# Substitutions in a minibinder against a streptococcal peptidase

The starting design was a helical minibinder of 80 residues that laid its first and third helices against a peptidase from Streptococcus. Every structure and binding effect described here was computed, and none was measured.

Target sequence, possibly a single domain: MLKYDKQIRLVIEKNIDLQYDINTIGVLDILTDYGIDSLKYISIIIALEDYFDIKIPDNYLDFSKSNTIQKLNLILEKLL

Starting binder sequence: SYEAEIATKLGSIDKVIGALTELLGIAKAKGLEEAIEALKEAIAALKEAAENIRDYTNDELMEILTQALMVRNKAWRENQ

The two are predicted to dock like this:
Amino acid sequence: MLKYDKQIRLVIEKNIDLQYDINTIGVLDILTDYGIDSLKYISIIIALEDYFDIKIPDNYLDFSKSNTIQKLNLILEKLL
Amino acid sequence: SYEAEIATKLGSIDKVIGALTELLGIAKAKGLEEAIEALKEAIAALKEAAENIRDYTNDELMEILTQALMVRNKAWRENQ
């Protein structure tokens, strides 16, 4: 189960103006399909850093490595 | 829409400026001259991009944003 699922969804919802209910996005869904481009991804990364009081390393800034809720959760599991 | 795209670009820039400004404050408090100069230069580049947002493609902005965060992360690592 995804340890940070609720928190990730909260951060996205608060920082990105989505046309979709965040809870309809599956954890394996590709976020670009829901209007989250690389620029919005950067905003999400900064918001996650603020929420968890961490700094996300350079190698996780590549959107292709973190383009799902599941992948964002794996990053947070590694850093927390 | 074109205005929504501009708002996204400026929003991402503002987020990254905020992250760099936070670390700039820490670097100034510790007297870390190289970090201070690198962070100031990155922030200036972001502000210039924001002032001239119409002249930047998404790819160009992503390069600038990513480079700015790499500068911040290098400064953070060196002060651990």
């Amino acid at each position: 189960m995804l340890k940070y699922d609720k928190q990730i969804r909260l951060v996205i919802e608060k920082n990105i103006d989505l046309q979709y209910d965040i809870n309809t996005i599956g954890v394996l869904d590709i976020l670009t399909d829901y209007g989250i481009d690389s620029l919005k991804y950067i905003s999400i990364i900064i918001a996650l850093e603020d929420y968890f009081d961490i700094k996300i390393p350079d190698n996780y800034l590549d959107f292709s490595k973190s383009n799902t809720i599941q992948k964002l959760n794996l990053i947070l599991e590694k850093l927390l | 829409s074109y205005e929504a795209e501009i708002a996204t670009k400026l929003g991402s820039i503002d987020k990254v400026i905020g992250a760099l400004t936070e670390l700039l404050g820490i670097a100034k408090a510790k007297g870390l001259e190289e970090a201070i100069e690198a962070l100031k230069e990155a922030i200036a580049a972001l502000k210039e991009a924001a002032e001239n947002i119409r002249d930047y493609t998404n790819d160009e902005l992503m390069e600038i944003l990513t480079q700015a965060l790499m500068v911040r992360n290098k400064a953070w690592r060196e002060n651990q």

On binder helix 1, Thr8 rested on target Lys40, Ser12 hydrogen-bonded to target Leu39 and Ser43, and Lys15 and Ala19 met target Ile46. On helix 3, Asn58, Leu61 and Met62 gathered around target Leu39, while Leu69 covered the target's Ile42, Ile46 and Leu61. Farther along, binder Arg72 paired with target Glu49, and binder Asn73 hydrogen-bonded to target Ile56 and Asp58.

Each variant was built from and compared with the incumbent, the best design up to that point. All substitutions were in the binder.

## Asn58 to Tyr

Predicted affinity rose with Asn58 to Tyr, and this variant became the incumbent. Asparagine had touched only target Leu39. Tyrosine also reached target Asp37 and hydrogen-bonded to the backbone of Ser38 and Leu39, while binder Thr8 gained contact with Leu39. Either the added nonpolar surface or the new bonds could have helped.

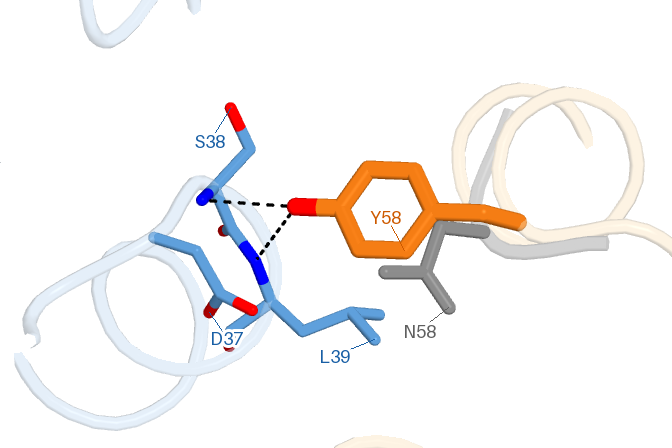
Asn58 to Tyr, with the old side chain gray, the new one orange, and target Asp37, Ser38 and Leu39 blue. Here and below, any dashes link polar atoms that lie close in one sampled model; some don't hold up in repeat predictions, and the text doesn't count them.

## Lys9 to His

Lys9 to His came out far behind in the prediction. Lysine had only grazed target Leu39, yet the histidine variant could not be placed reliably on the target, leaving no contacts to explain the loss.

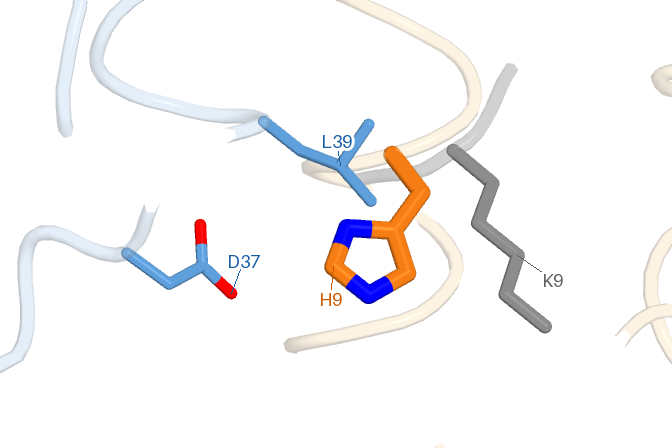
Lys9 to His beside target Asp37 and Leu39.

## Lys9 to Ala

With Lys9 to Ala, predicted affinity fell. Alanine made no lasting contact. The start of helix 1 picked up target Asp17 and Lys40, but binder Thr8 left Leu39 and Lys40, and binder Ser12 lost its bond to the Leu39 backbone. Position 9 apparently influenced how its neighbors sat.

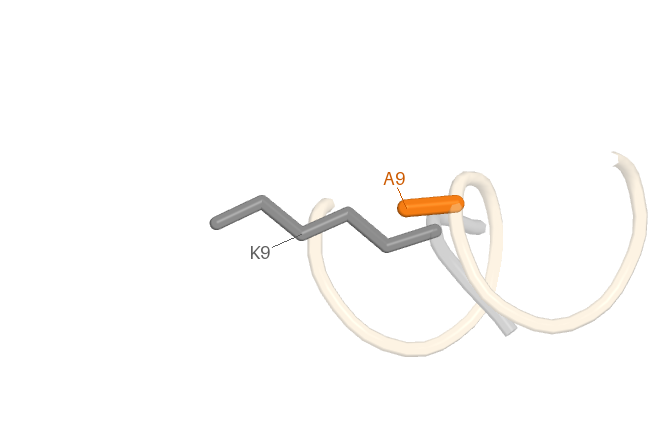
Lys9 to Ala, with the old binder laid onto the new pose and no target residue near enough to draw.

## Thr8 to Trp, Leu61 to Tyr, Leu65 to Tyr and Arg72 to Tyr

Combining Thr8 to Trp with tyrosines in place of Leu61, Leu65 and Arg72 made predicted affinity fall sharply. No dependable pose emerged. The first three positions had all bordered target Leu39, so aromatic rings may have crowded it, and Tyr72 could not replace arginine's salt bridge to target Glu49. No single substitution could be blamed.

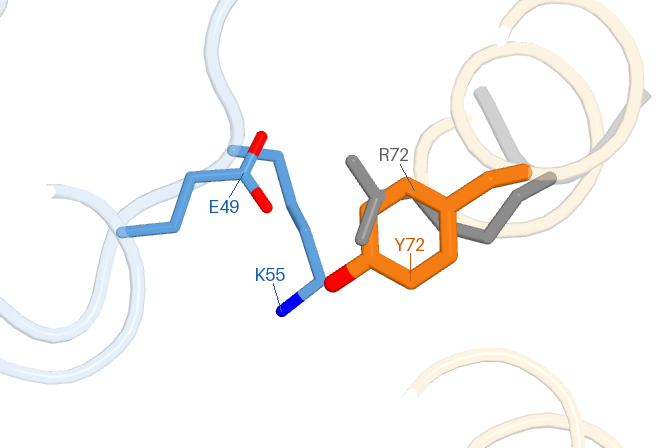
Arg72 to Tyr near target Glu49 and Lys55, with the variant laid onto the earlier pose.

## Lys9 to Ile, Ala19 to Leu, Met62 to Ser and Met70 to Arg

Lys9 to Ile, Ala19 to Leu, Met62 to Ser and Met70 to Arg together left predicted affinity about level and were not kept. Ile9 leaned on target Leu39, Leu19 brushed target Glu49, Ser62 hydrogen-bonded to target Ser38, and Arg70 stayed against target Asp58. The binder shifted, giving its Glu5 a salt bridge to target Lys40 but costing Thr8 and Ser12 interactions with target Leu39. Gains and losses may have canceled.

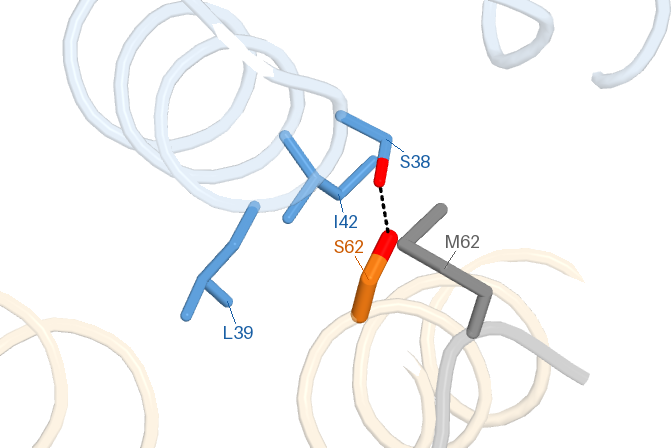
Met62 to Ser with target Ser38, Leu39 and Ile42.

## Leu69 to Tyr

The prediction put Leu69 to Tyr behind the incumbent. Tyrosine kept the target's Ile46 and Leu61, traded Ile42 for Ile45, and hydrogen-bonded to Glu49 and the Ile56 backbone. Polar groups must shed water to form such bonds, and leucine probably suited this hydrophobic patch better.

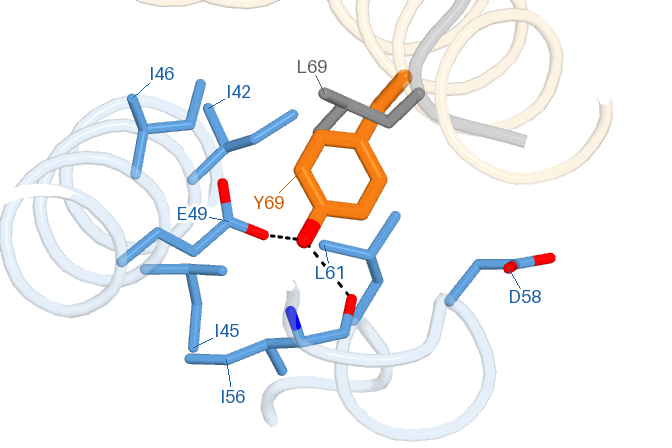
Leu69 to Tyr among target Ile42, Ile45, Ile46, Glu49, Ile56 and Leu61.

## Asn73 to Met

Predicted affinity fell steeply for Asn73 to Met. The asparagine amide had hydrogen-bonded to the target's Ile56 backbone and Asp58. Methionine merely lay against target Pro57 and Asp58, probably leaving those polar groups without good partners. Binder Met70 also lost touch with Asp58.

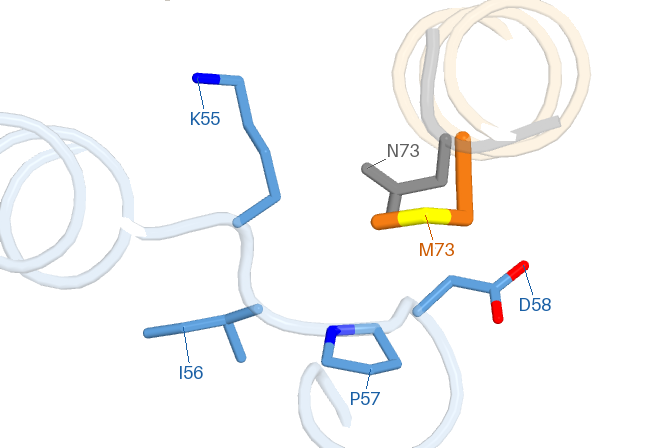
Asn73 to Met beside target Lys55, Ile56, Pro57 and Asp58.

## Tyr58 to Val

Tyr58 to Val roughly tied in the prediction, so tyrosine stayed. Valine still touched target Leu39 but made neither of tyrosine's backbone hydrogen bonds, and binder Ser12 lost both of its own. This suggested that nonpolar contact with Leu39 mattered more at position 58 than hydrogen bonding did.

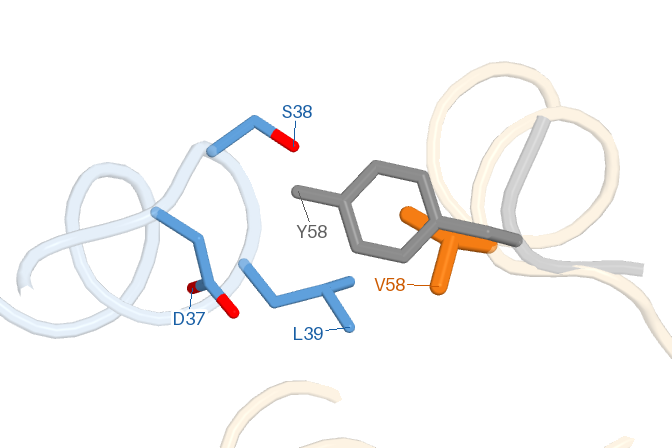
Tyr58 to Val with target Asp37, Ser38 and Leu39.

## Lys9 to Met

Lys9 to Met brought a large fall in predicted affinity. Methionine settled on target Leu39, and binder Glu5 formed a salt bridge with target Lys40. As with alanine, binder Thr8 lost its packing and Ser12 its bond to the target backbone. These exchanges did not explain the size of the drop.

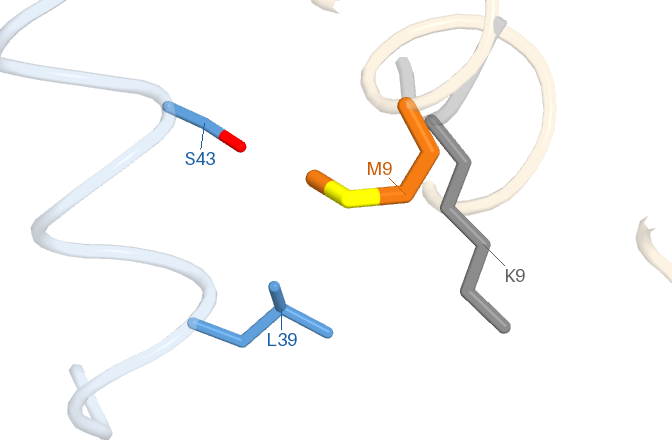
Lys9 to Met near target Leu39 and Ser43, with the old binder laid onto the new pose.

## Thr8 to Val, Ala19 to Phe, Leu61 to Tyr and Arg72 to Asp

The variant carrying Thr8 to Val, Ala19 to Phe, Leu61 to Tyr and Arg72 to Asp came out far behind in the prediction. Its placement was uncertain, so any cause is conjecture. Asp72 may have repelled target Glu49, while the new rings may have crowded target Ile46 and Leu39.

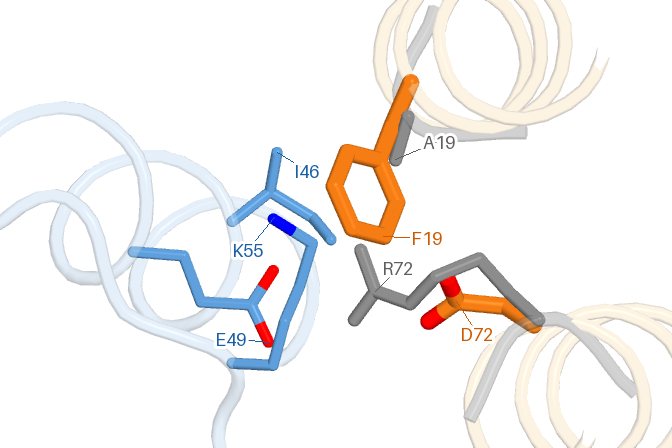
Ala19 to Phe and Arg72 to Asp near target Ile46, Glu49 and Lys55, with the variant laid onto the earlier pose.

## Thr8 to Asn, Ser12 to Leu, Ala44 to Glu and Tyr58 to Ser

Predicted affinity fell when Thr8 to Asn, Ser12 to Leu, Ala44 to Glu and Tyr58 to Ser were combined. Asn8 lost hold of the target, Leu12 touched target Ser43 without serine's hydrogen bonds, and Ser58 retained only target Leu39. Glu44, on helix 2, lay outside the interface. A new salt bridge from binder Lys15 to target Asp50 apparently did not compensate.

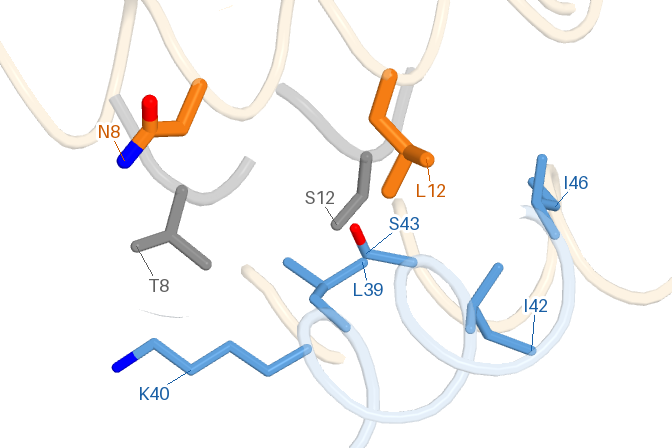
Ser12 to Leu and Thr8 to Asn with target Leu39, Lys40, Ile42, Ser43 and Ile46.

## Lys9 to His, Ala29 to Glu, Tyr58 to Asn and Met62 to Ala

Together, Lys9 to His, Ala29 to Glu, Tyr58 to Asn and Met62 to Ala came out ahead in the prediction, giving a new incumbent. In a shifted pose, His9 lay on target Leu39 and hydrogen-bonded to Ser43. The restored Asn58 bonded to target Asp37, Ala62 stayed against target Ser38 and Leu39, and Glu29 made no stable contact. Binder Ser1 and Glu5 engaged target Asp17 and Lys40, while binder Thr8 lost its packing and Ser12 its backbone partner.

Histidine alone had fared very poorly, so its effect depended on the accompanying substitutions. A smaller residue at 62 may have accommodated the shift, as it may have for Ile9 with Ser62, but no variant isolated this.

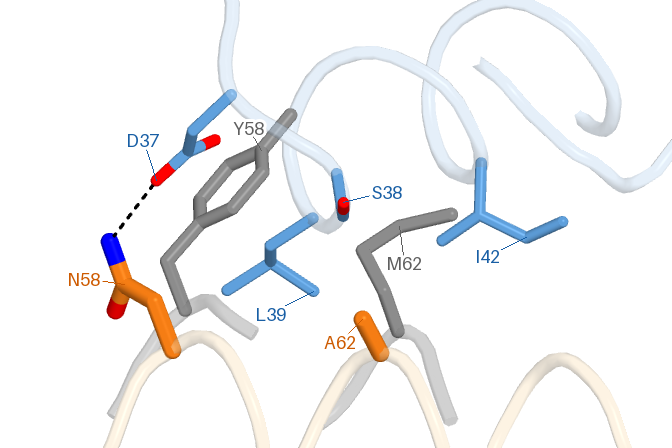
Tyr58 to Asn and Met62 to Ala near target Asp37, Ser38, Leu39 and Ile42, with the old binder laid onto the new pose.

## Ser1 to Asn, Lys15 to Asn, Met70 to Arg and Asn73 to Gly

Against the new incumbent, predicted affinity fell with Ser1 to Asn, Lys15 to Asn, Met70 to Arg and Asn73 to Gly. Asn1 kept the backbone bond to target Asp17, but Asn15 lacked lysine's salt bridge to target Asp50. Arg70 and Gly73 only skimmed target Asp58, and both Asn73 hydrogen bonds disappeared. Binder Arg72 and Arg77 took up those partners, perhaps softening the loss.

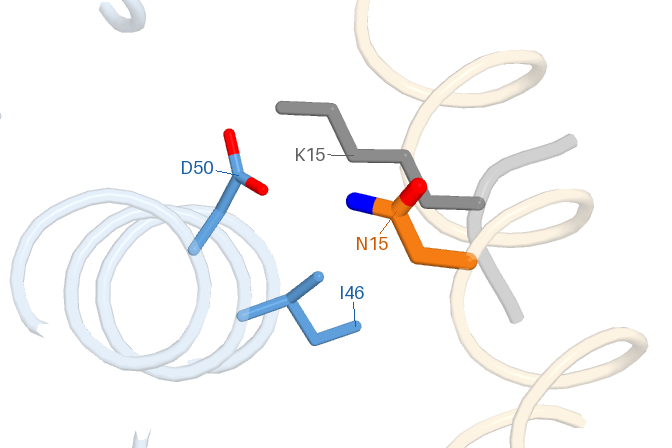
Lys15 to Asn beside target Ile46 and Asp50.

## Trp76 to Asp

Trp76 to Asp left predicted affinity essentially unchanged and was not carried forward. Aspartate stayed against target Lys55 and added a salt bridge to it. At the interface edge, where water competes, that charge pair may have been worth no more than the ring's packing.

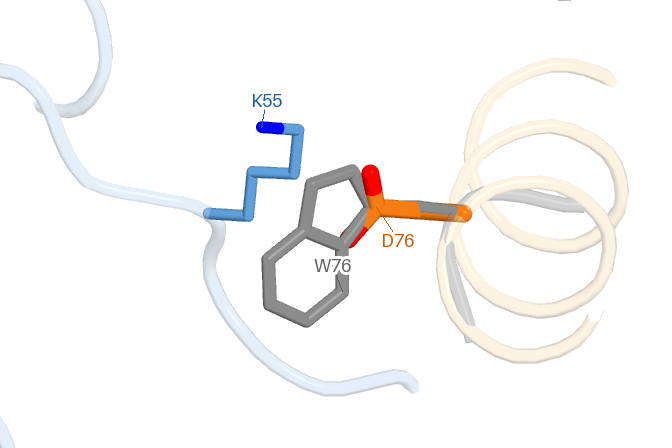
Trp76 to Asp next to target Lys55.

## Asn73 to His

Asn73 to His trailed far behind in the prediction. Although histidine can form hydrogen bonds, it reproduced neither of asparagine's and, like methionine, simply rested on target Pro57 and Asp58. Binder Thr66 and Leu69 also lost some packing. The site seemed to require the amide's geometry as well as its polarity.

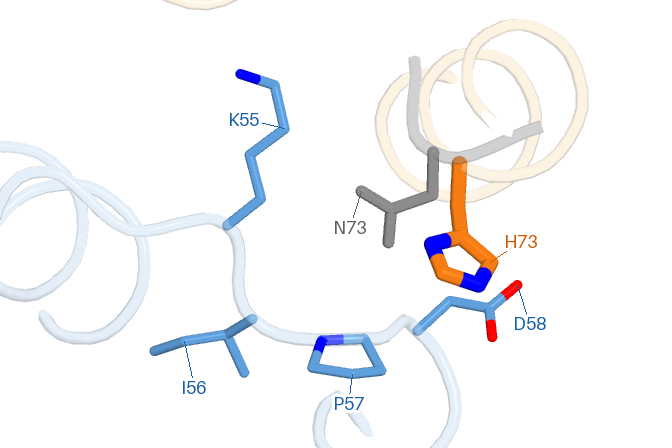
Asn73 to His with target Lys55, Ile56, Pro57 and Asp58.

## Ala62 to Ile

Ala62 to Ile came out about even in the prediction, and alanine remained. Isoleucine kept target Ser38 and Leu39 and reached Ile42, but binder Leu69 lost that same residue, and binder Asn58 lost its bond to target Asp37. The extra bulk seemed only to redistribute contact.

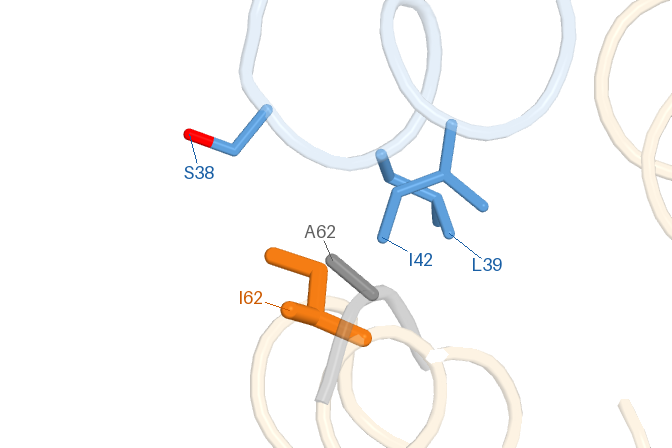
Ala62 to Ile beside target Ser38, Leu39 and Ile42.

## The resulting design and what the target wants

The best design carried Lys9 to His, Ala29 to Glu and Met62 to Ala, with position 58 back at asparagine. It came out far ahead of the start in the prediction, with a confidently modelled interface.

Final binder sequence: SYEAEIATHLGSIDKVIGALTELLGIAKEKGLEEAIEALKEAIAALKEAAENIRDYTNDELAEILTQALMVRNKAWRENQ

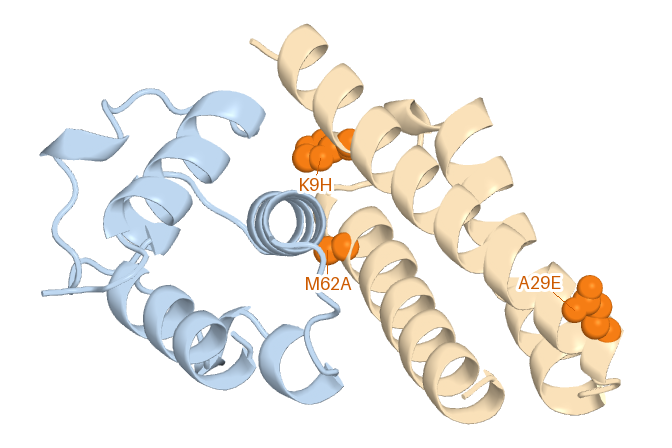
The final complex, with the target pale blue, the binder pale orange and side chains that differ from the start as orange spheres.

The predictions favored a compact hydrophobic center, with binder Leu61 on target Leu39 and binder Val16, Leu65 and Leu69 over the patch around target Ile42 and Ile46. Around it they favored well-placed polar groups, most clearly Asn73, bonded to the target's Ile56 backbone and Asp58. Positive residues at binder positions 15 and 72 complemented target Asp50 and Glu49, though they were only changed in combinations. His9 was favored only with its companion substitutions, while positions 58, 62 and 76 each tolerated quite different side chains.

The predictions argued against replacing Asn73, putting tyrosine at 69, changing Lys9 alone, or combining aromatic bulk near target Leu39 with the loss of Arg72.